The binder covers a largely helical surface of the Marfavirus baseplate hub distal subunit, where exposed hydrophobic side chains lie among loops and charged residues. It is a 72-residue minibinder that lays a β-sheet across this surface.

Target sequence: MNLNVILPIKKITIDGIEISLPKLGLKHHNLMKEVKMPDENLAILLDSIKPGLDAVQSDIVLLQLLAFNGKIKEEVEKDGFTYRLSDVYGCRILTHRLNGQEYKFNAPERFSKFGSADAILDKYFSSVDGRTEKPDFMKLPAFVIKWVDGIVNTVAIPGPNGPIKGIGNIIRLFE

Starting binder: DIYNPEIDDDGKITITKLDVDLDEVLKDAGFGYSRFSLLFDPKDDSLYLVQSHTILNRSGEIKTYNRLFELS

Folding the sequences together gives this model.
């Protein structure tokens, strides 16, 4: 039997790139049956939707995919403020200043696995005022560990008391 | 709900539901991030999005909590 079933799609635009979001169904189940590693499954799913997405774009697409498939809401009200999923933006902070010096970090690839905060600072360190010698982060003030937030978090959403950072916090918000 | 998904040497996947309150777990979170993956359960053809939330501290302590969304 040949069934011509057309599932709805939702077109979105991210960074000028048109992306067609599917309803998840039999096609996606069959795609996943051939891949056993959970990490590889998400990359394969996202590439089947649109290849070449970076980490920020991938997380925005994931949020929109969840909403289109009814797993999270598109809009929520909390304490008199209305959050809209369409207001999610890329929030990486890879440059920081401390004591007149400029510290720069590299962006992690999508789906990177992270160790300790100090390991993250070491791994993604790029330069201090253009110099590539790695500093001893253990000798810097304790608040430097907050720089990890800007390295590992990809997306945020505006809020009345400042942005809510991190795709996990955003998902919890839109449940 | 919080889950413990495991993959054995043969690539077989076992999902164990943990009886923990996610809100209580996340109240103690320090610096953290979420990582996502897809889990296909061949037992019932279920497709899950796995949210692995990792809490980071400066001394290297890492705590990871998993949450599953049934996609279909």
């Amino acid at each position: 039997m040949n069934l011509n079933v057309i599932l709805p799609i939702k077109k979105i635009t991210i960074d000028g790139i048109e992306i067609s979001l599917p309803k998840l169904g039999l096609k996606h189940h069959n795609l996943m049956k051939e891949v056993k590693m959970p990490d590889e499954n998400l990359a394969i799913l996202l590439d089947s939707i649109k290849p070449g997405l970076d980490a920020v774009q991938s997380d925005i697409v994931l949020l929109q995919l969840l909403a289109f498939n009814g797993k999270i809401k598109e809009e929520v009200e909390k304490d008199g403020f209305t959050y809209r999923l369409s207001d999610v933006y890329g929030c990486r902070i890879l440059t920081h200043r401390l004591n007149g010096q400029e510290y720069k970090f590299n962006a992690p690839e999508r789906f990177s696995k992270f160790g300790s905060a100090d390991a993250i600072l070491d791994k993604y360190f790029s330069s201090v005022d253009g110099r590539t010698e790695k500093p001893d982060f253990m000798k810097l003030p304790a608040f430097v560990i907050k720089w990890v937030d800007g390295i590992v978090n990809t997306v945020a959403i505006p809020g009345p008391n400042g942005p809510i950072k991190g795709i996990g916090n955003i998902i919890r918000l839109f449940e | 709900d919080i889950y413990n998904p495991e993959i054995d040497d043969d690539g077989k996947i076992t999902i164990t539901k943990l009886d923990v309150d996610l809100d209580e777990v996340l109240k103690d979170a320090g610096f953290g991030y979420s990582r996502f993956s897809l889990l296909f359960d061949p037992k019932d053809d279920s497709l899950y999005l796995v949210q692995s939330h990792t809490i980071l501290n400066r001394s290297g302590e890492i705590k990871t909590y998993n949450r599953l969304f049934e996609l279909s």

All structures and binding effects here are computed predictions, and experiments might show something different.

At the outset, the binder's third strand supplies much of the interface through Y33, R35, F36, L38 and F40, with support from strands 4 and 5. Each mutant is compared with the parent sequence, meaning the best design up to that point.

The first mutant combines I13V, F31I and F36L. I13, on strand 2, makes no stable target contact, loop residue F31 rests on target I145, and F36 sits against target L62, I167 and I171. Predicted affinity improves greatly. L36 keeps the same partners, I31 also reaches target V148, and new hydrogen bonds join the binder's G32 backbone to target N153 and its S34 to the backbone of target I167 and G168. Smaller side chains may let strand 3 settle closer, although no single mutation can take the credit. All three are carried forward.

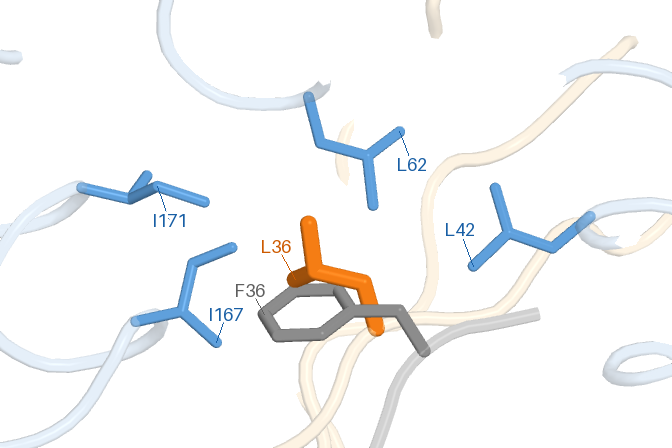
F36L is shown with the old side chain in gray, the new one in orange, and target L42, L62, I167 and I171 in blue. Throughout, dashed lines are the polar contacts of just the one model drawn; some don't hold up in repeat predictions, and the text doesn't count them.

Next come I7L, L36I and F40I. In the parent sequence, I7 on strand 1 touches target P38, L36 occupies the hydrophobic patch just described, and F40 lies against target K33. Modelled binding is much worse than the parent's. L7 only grazes target K36 and P38, while I36 and I40 keep their partners and add target L42 and M32, respectively. The β-branched side chains may fit less comfortably, but the contacts alone do not explain so large a loss.

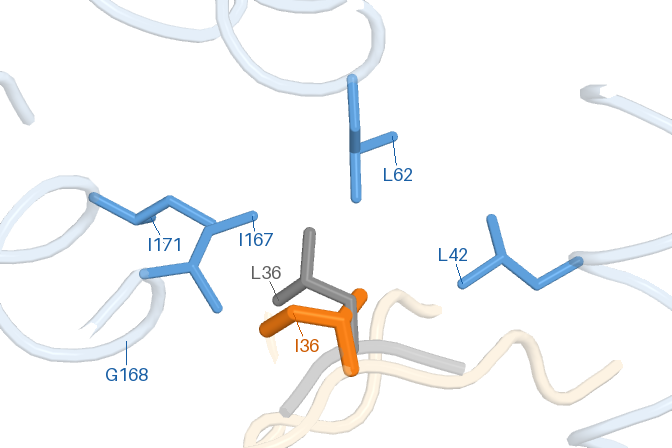
L36I is shown among target L42, L62, I167 and I171.

I31V, R35Y and L38M alter strand 3 and the preceding loop. I31 touches target I145 and V148, R35 lies on target F111 and F114 and hydrogen-bonds to the S112 backbone, and L38 nestles among target M32, N41, L42 and L45. The set is predicted to be strongly detrimental. V31 and M38 preserve their contacts, whereas Y35 trades the arginine's interactions for contact with target K113. That makes position 35 the likeliest culprit.

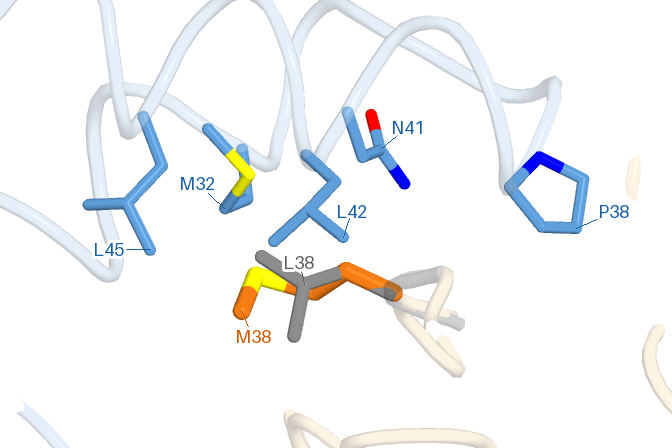
L38M appears with target M32, P38, N41, L42 and L45.

Another mutant carries L22Y, R35F and P42E. L22, on the binder's helix, touches target R172, R35 holds the target loop around S112, and loop residue P42 has no persistent partner. Computed affinity falls sharply. Y22 still meets target R172 and E42 gains a salt bridge to target K36, but F35 makes no lasting contact, and the hydrogen bonds to target N153 and I167 disappear. An aromatic ring probably cannot replace arginine's reach and hydrogen bonding.

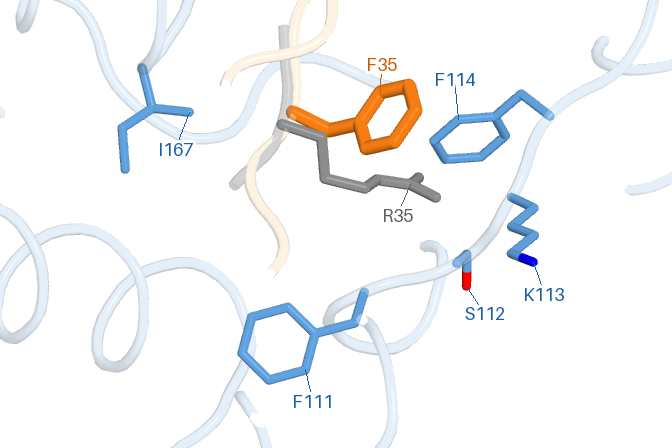
R35F is drawn beside target F111, S112, K113 and F114.

L22V, L49M and Q51R change the helix contact with target R172 and two strand 4 residues: L49, which touches target L66, and Q51, which touches target I171. Binding is expected to be weaker than the parent's. V22 loses contact, and M49 only brushes the target. R51 forms a salt bridge to target E175 while binder R67 loses its own, so the new ion pair may merely displace an existing one.

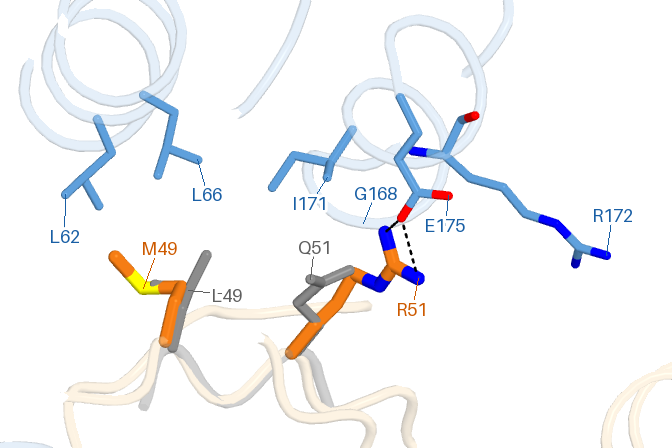
Q51R and L49M are shown with target L62, L66, I171, R172 and E175.

S34Y replaces the serine that hydrogen-bonds to the backbone of target I167 and G168. This mutation is predicted to be detrimental. The tyrosine lies over target G166, G168 and N169 and hydrogen-bonds to the last, but the serine's backbone bonds are gone, as is binder H53's contact with target G168. A short hydroxyl side chain seems better suited to approaching the main chain here.

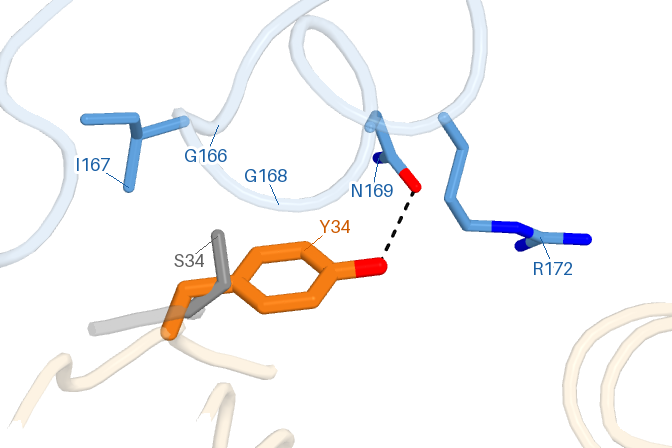
S34Y appears beside target G166, I167, G168 and N169.

Y33R exchanges the ring that rests on target F114 and V152 for a flexible, charged chain. Predicted affinity is greatly reduced. The binder can no longer be placed reliably, so there are no new contacts to interpret. Presumably this nonpolar patch needs the broad cover that tyrosine gives it.

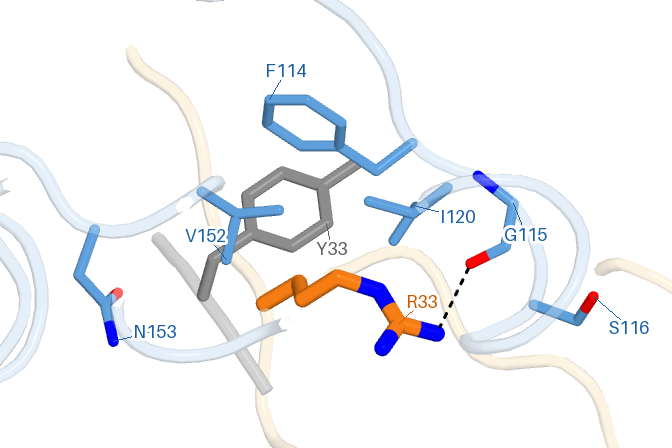
Y33R is shown with target F114, I120, V152 and N153.

G32S adds a small side chain at the start of strand 3, where the glycine backbone hydrogen-bonds to target N153. Modelled binding is better than the parent's. The bond persists, no new contact appears, and binder R58 loses its hydrogen bond to the target F137 backbone, so the contacts do not explain the gain. Serine is less flexible than glycine and may steady the strand. G32S joins the parent sequence.

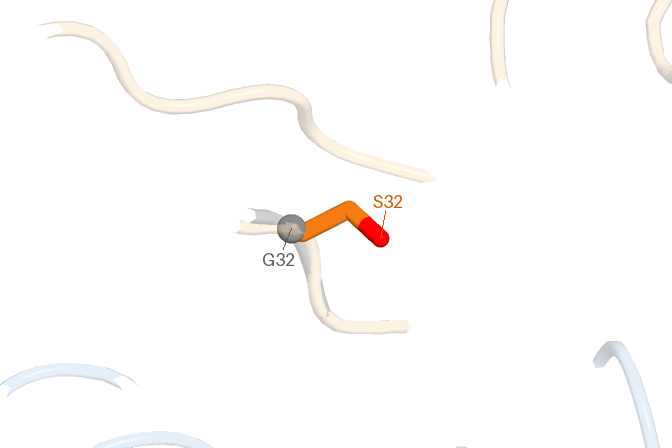
G32S is shown with no target residue near enough to be drawn.

I2Y, Q51L and S59D come next. Loop residues I2 and S59 have no stable target partners, while Q51 touches target I171. The combination is predicted to harm binding severely. Y2 skims target R172, D59 remains unengaged, and L51 contacts target G168 and I171. On strand 5, binder R67 and F69 lose their packing against target R172 and K71, respectively, which may contribute.

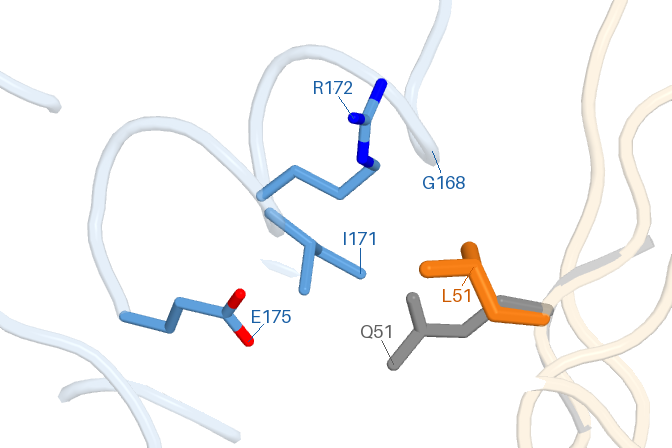
Q51L is drawn with target G168, I171, R172 and E175.

K17E, L22I and Q51L combine a strand 2 position that has no regular target contact with the residues touching target R172 and I171. Computed affinity is reduced. E17 finds no partner, I22 retains only a glancing contact with target R172, and L51 shifts to target G168 and R172. Strand 5 loses the same packing as before, suggesting that this corner of the interface is easily disturbed.

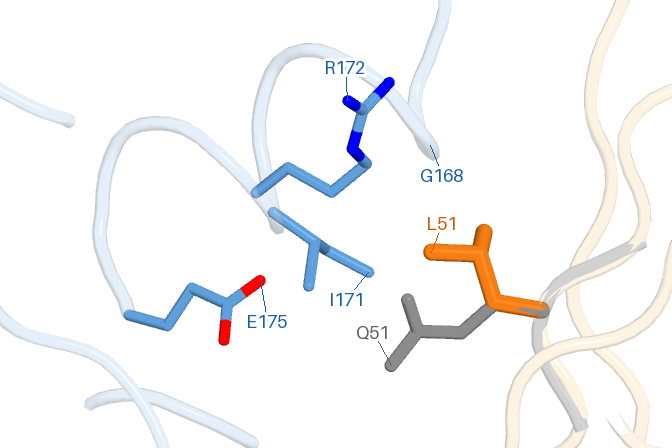
Q51L appears alongside target G168, I171, R172 and E175.

I15M, K17E and Q51L pair the same change opposite target I171 with two strand 2 mutations at positions lacking stable target contacts. Predicted binding is far poorer than the parent's. M15 and E17 remain unengaged, L51 touches target G168 and I171, and binder R67 again stops packing against target R172. These modest changes hardly account for the size of the drop, and an effect on the binder's own fold is possible.

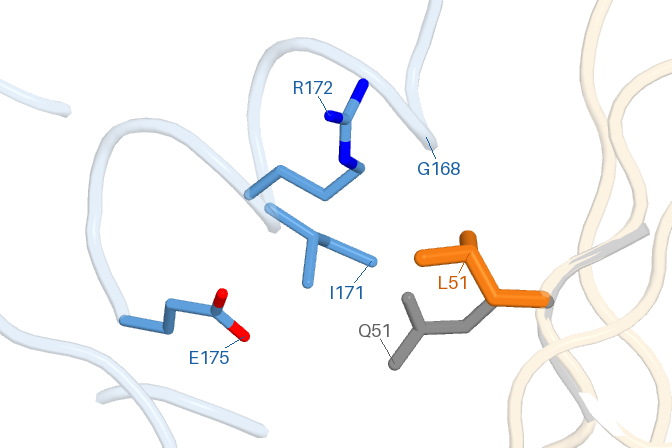
Target G168, I171, R172 and E175 are shown around Q51L.

Q51M changes only the glutamine lying against target I171. It is predicted to be unfavorable. Methionine keeps that partner, so the contacts offer no explanation. Together with the leucine and arginine mutants, this hints that a neutral, polar amide suits the site, though only methionine is tested alone.

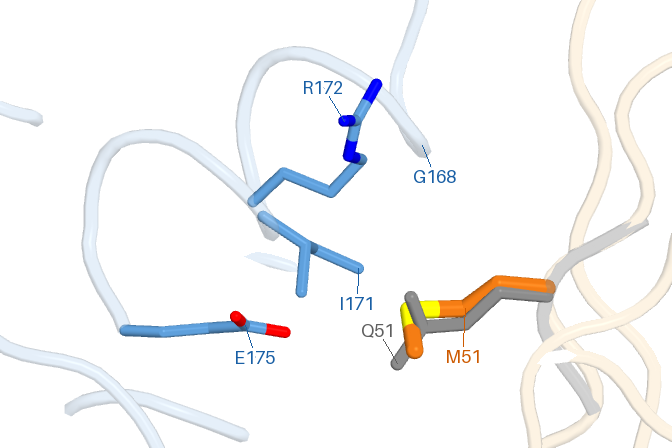
Q51M is shown near target G168, I171, R172 and E175.

In D28E, F40Y and Q51L, helix residue D28 has no persistent partner, F40 rests on target M32 and K33, and Q51 meets target I171. Modelled affinity declines. E28 stays unengaged and Y40 keeps the phenylalanine's partners, while L51 adds target G168 and strand 5 again loses packing. Since that resembles the other Q51L mutants, the added hydroxyl at position 40 need not be responsible.

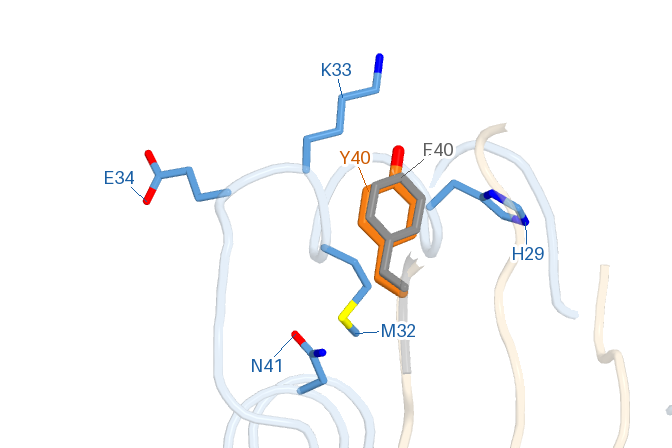
F40Y is drawn with target H29, M32, K33 and N41.

L26V, S34D and L38Y alter a helix residue that brushes target N169 and R172, the serine bonded to the target backbone, and the leucine seated against target N41, L42 and L45. Binding is expected to be much weaker than the parent's. V26 loses touch, and D34 hydrogen-bonds to target G168 and N169 but not I167. Y38 bonds to the target M32 backbone, giving up target L45 and the main-chain hydrogen bonds to target P38 and N41. The bulky ring may push the strand out of position.

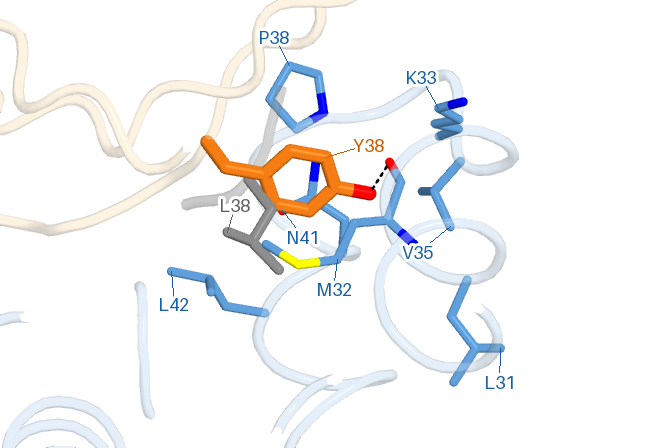
L38Y appears among target M32, V35, P38, N41 and L42.

L26N, I31M and F40D replace that same helix leucine, the isoleucine on target I145 and V148, and the ring on target M32 and K33. They are predicted to be highly detrimental, and no dependable bound arrangement emerges. Losing hydrophobic cover at position 40 is a plausible cause, even with a target lysine nearby, but the three effects cannot be separated.

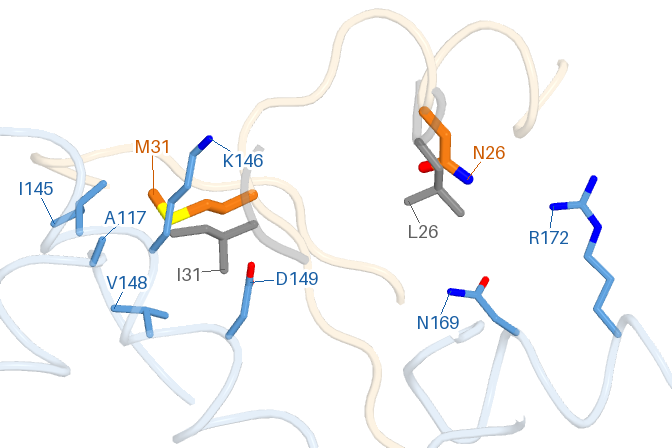
I31M and L26N are shown with target I145, V148, N169 and R172.

R35E, H53S and L56Y follow. R35 engages target F111 and S112, H53 on strand 4 covers target G168 and N169, and loop residue L56 lightly contacts target G115, I120, V148 and V152. Predicted affinity drops steeply, and the binder's placement is again uncertain. Glutamate cannot donate arginine's hydrogen bond, serine may leave a gap, and tyrosine may crowd the loop, so any of them could contribute.

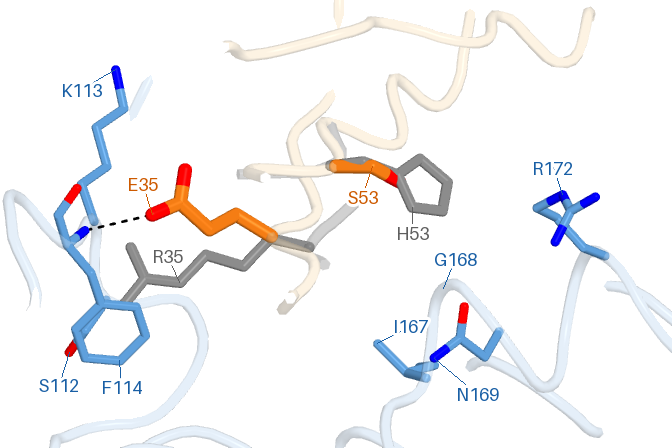
R35E and H53S appear with target S112, K113, F114, G168 and N169.

I2Y alone changes a residue near the binder's N-terminus that has no stable target contact. Computed binding is worse than the parent's. The tyrosine makes only fleeting contact with target R172, which does not explain the loss. It may also have contributed to the result of the earlier triple mutant containing it.

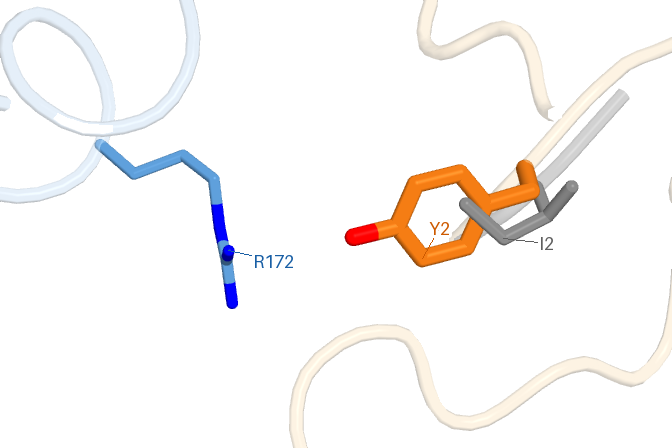
I2Y is drawn beside target R172.

The best design overall carries I13V, F31I, G32S and F36L. It is predicted to bind far better than the starting binder, with a confidently modelled interface.

Final binder: DIYNPEIDDDGKVTITKLDVDLDEVLKDAGISYSRLSLLFDPKDDSLYLVQSHTILNRSGEIKTYNRLFELS

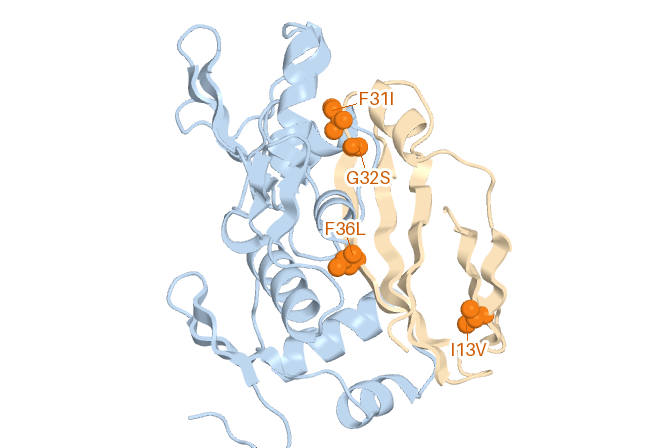
The final complex is shown with the target in pale blue, the binder in pale orange, and the side chains of I13V, F31I, G32S and F36L as orange spheres.

For this target, the predictions favor a closely seated third strand that combines hydrophobic packing with hydrogen bonds involving the main chain. On the binder, that means medium aliphatic side chains at 31, facing target I145 and V148, at 36, facing target L62, I167 and I171, and at 38, facing target L42 and L45. Aromatic rings suit position 33, over target F114 and V152, and position 40, over target M32 and K33. Serine is favored at 32 and 34, and arginine at 35, where it reaches the target S112 backbone. The evidence is most direct at 32, 33 and 34, since the other preferences come from combined mutations.

Around that strand, the predictions favor keeping binder L22, L49, Q51 and H53, along with the salt bridges from binder D23, R58 and R67 to target R172, D118 and E175, respectively. They argue against arginine at 33, tyrosine at 2 or 34, and methionine at 51. Less directly, they disfavor a large ring at 35 or 38, an acid at 35 or 40, and leucine or arginine at 51. An added contact is generally a poor trade when it costs a backbone hydrogen bond along the central strand.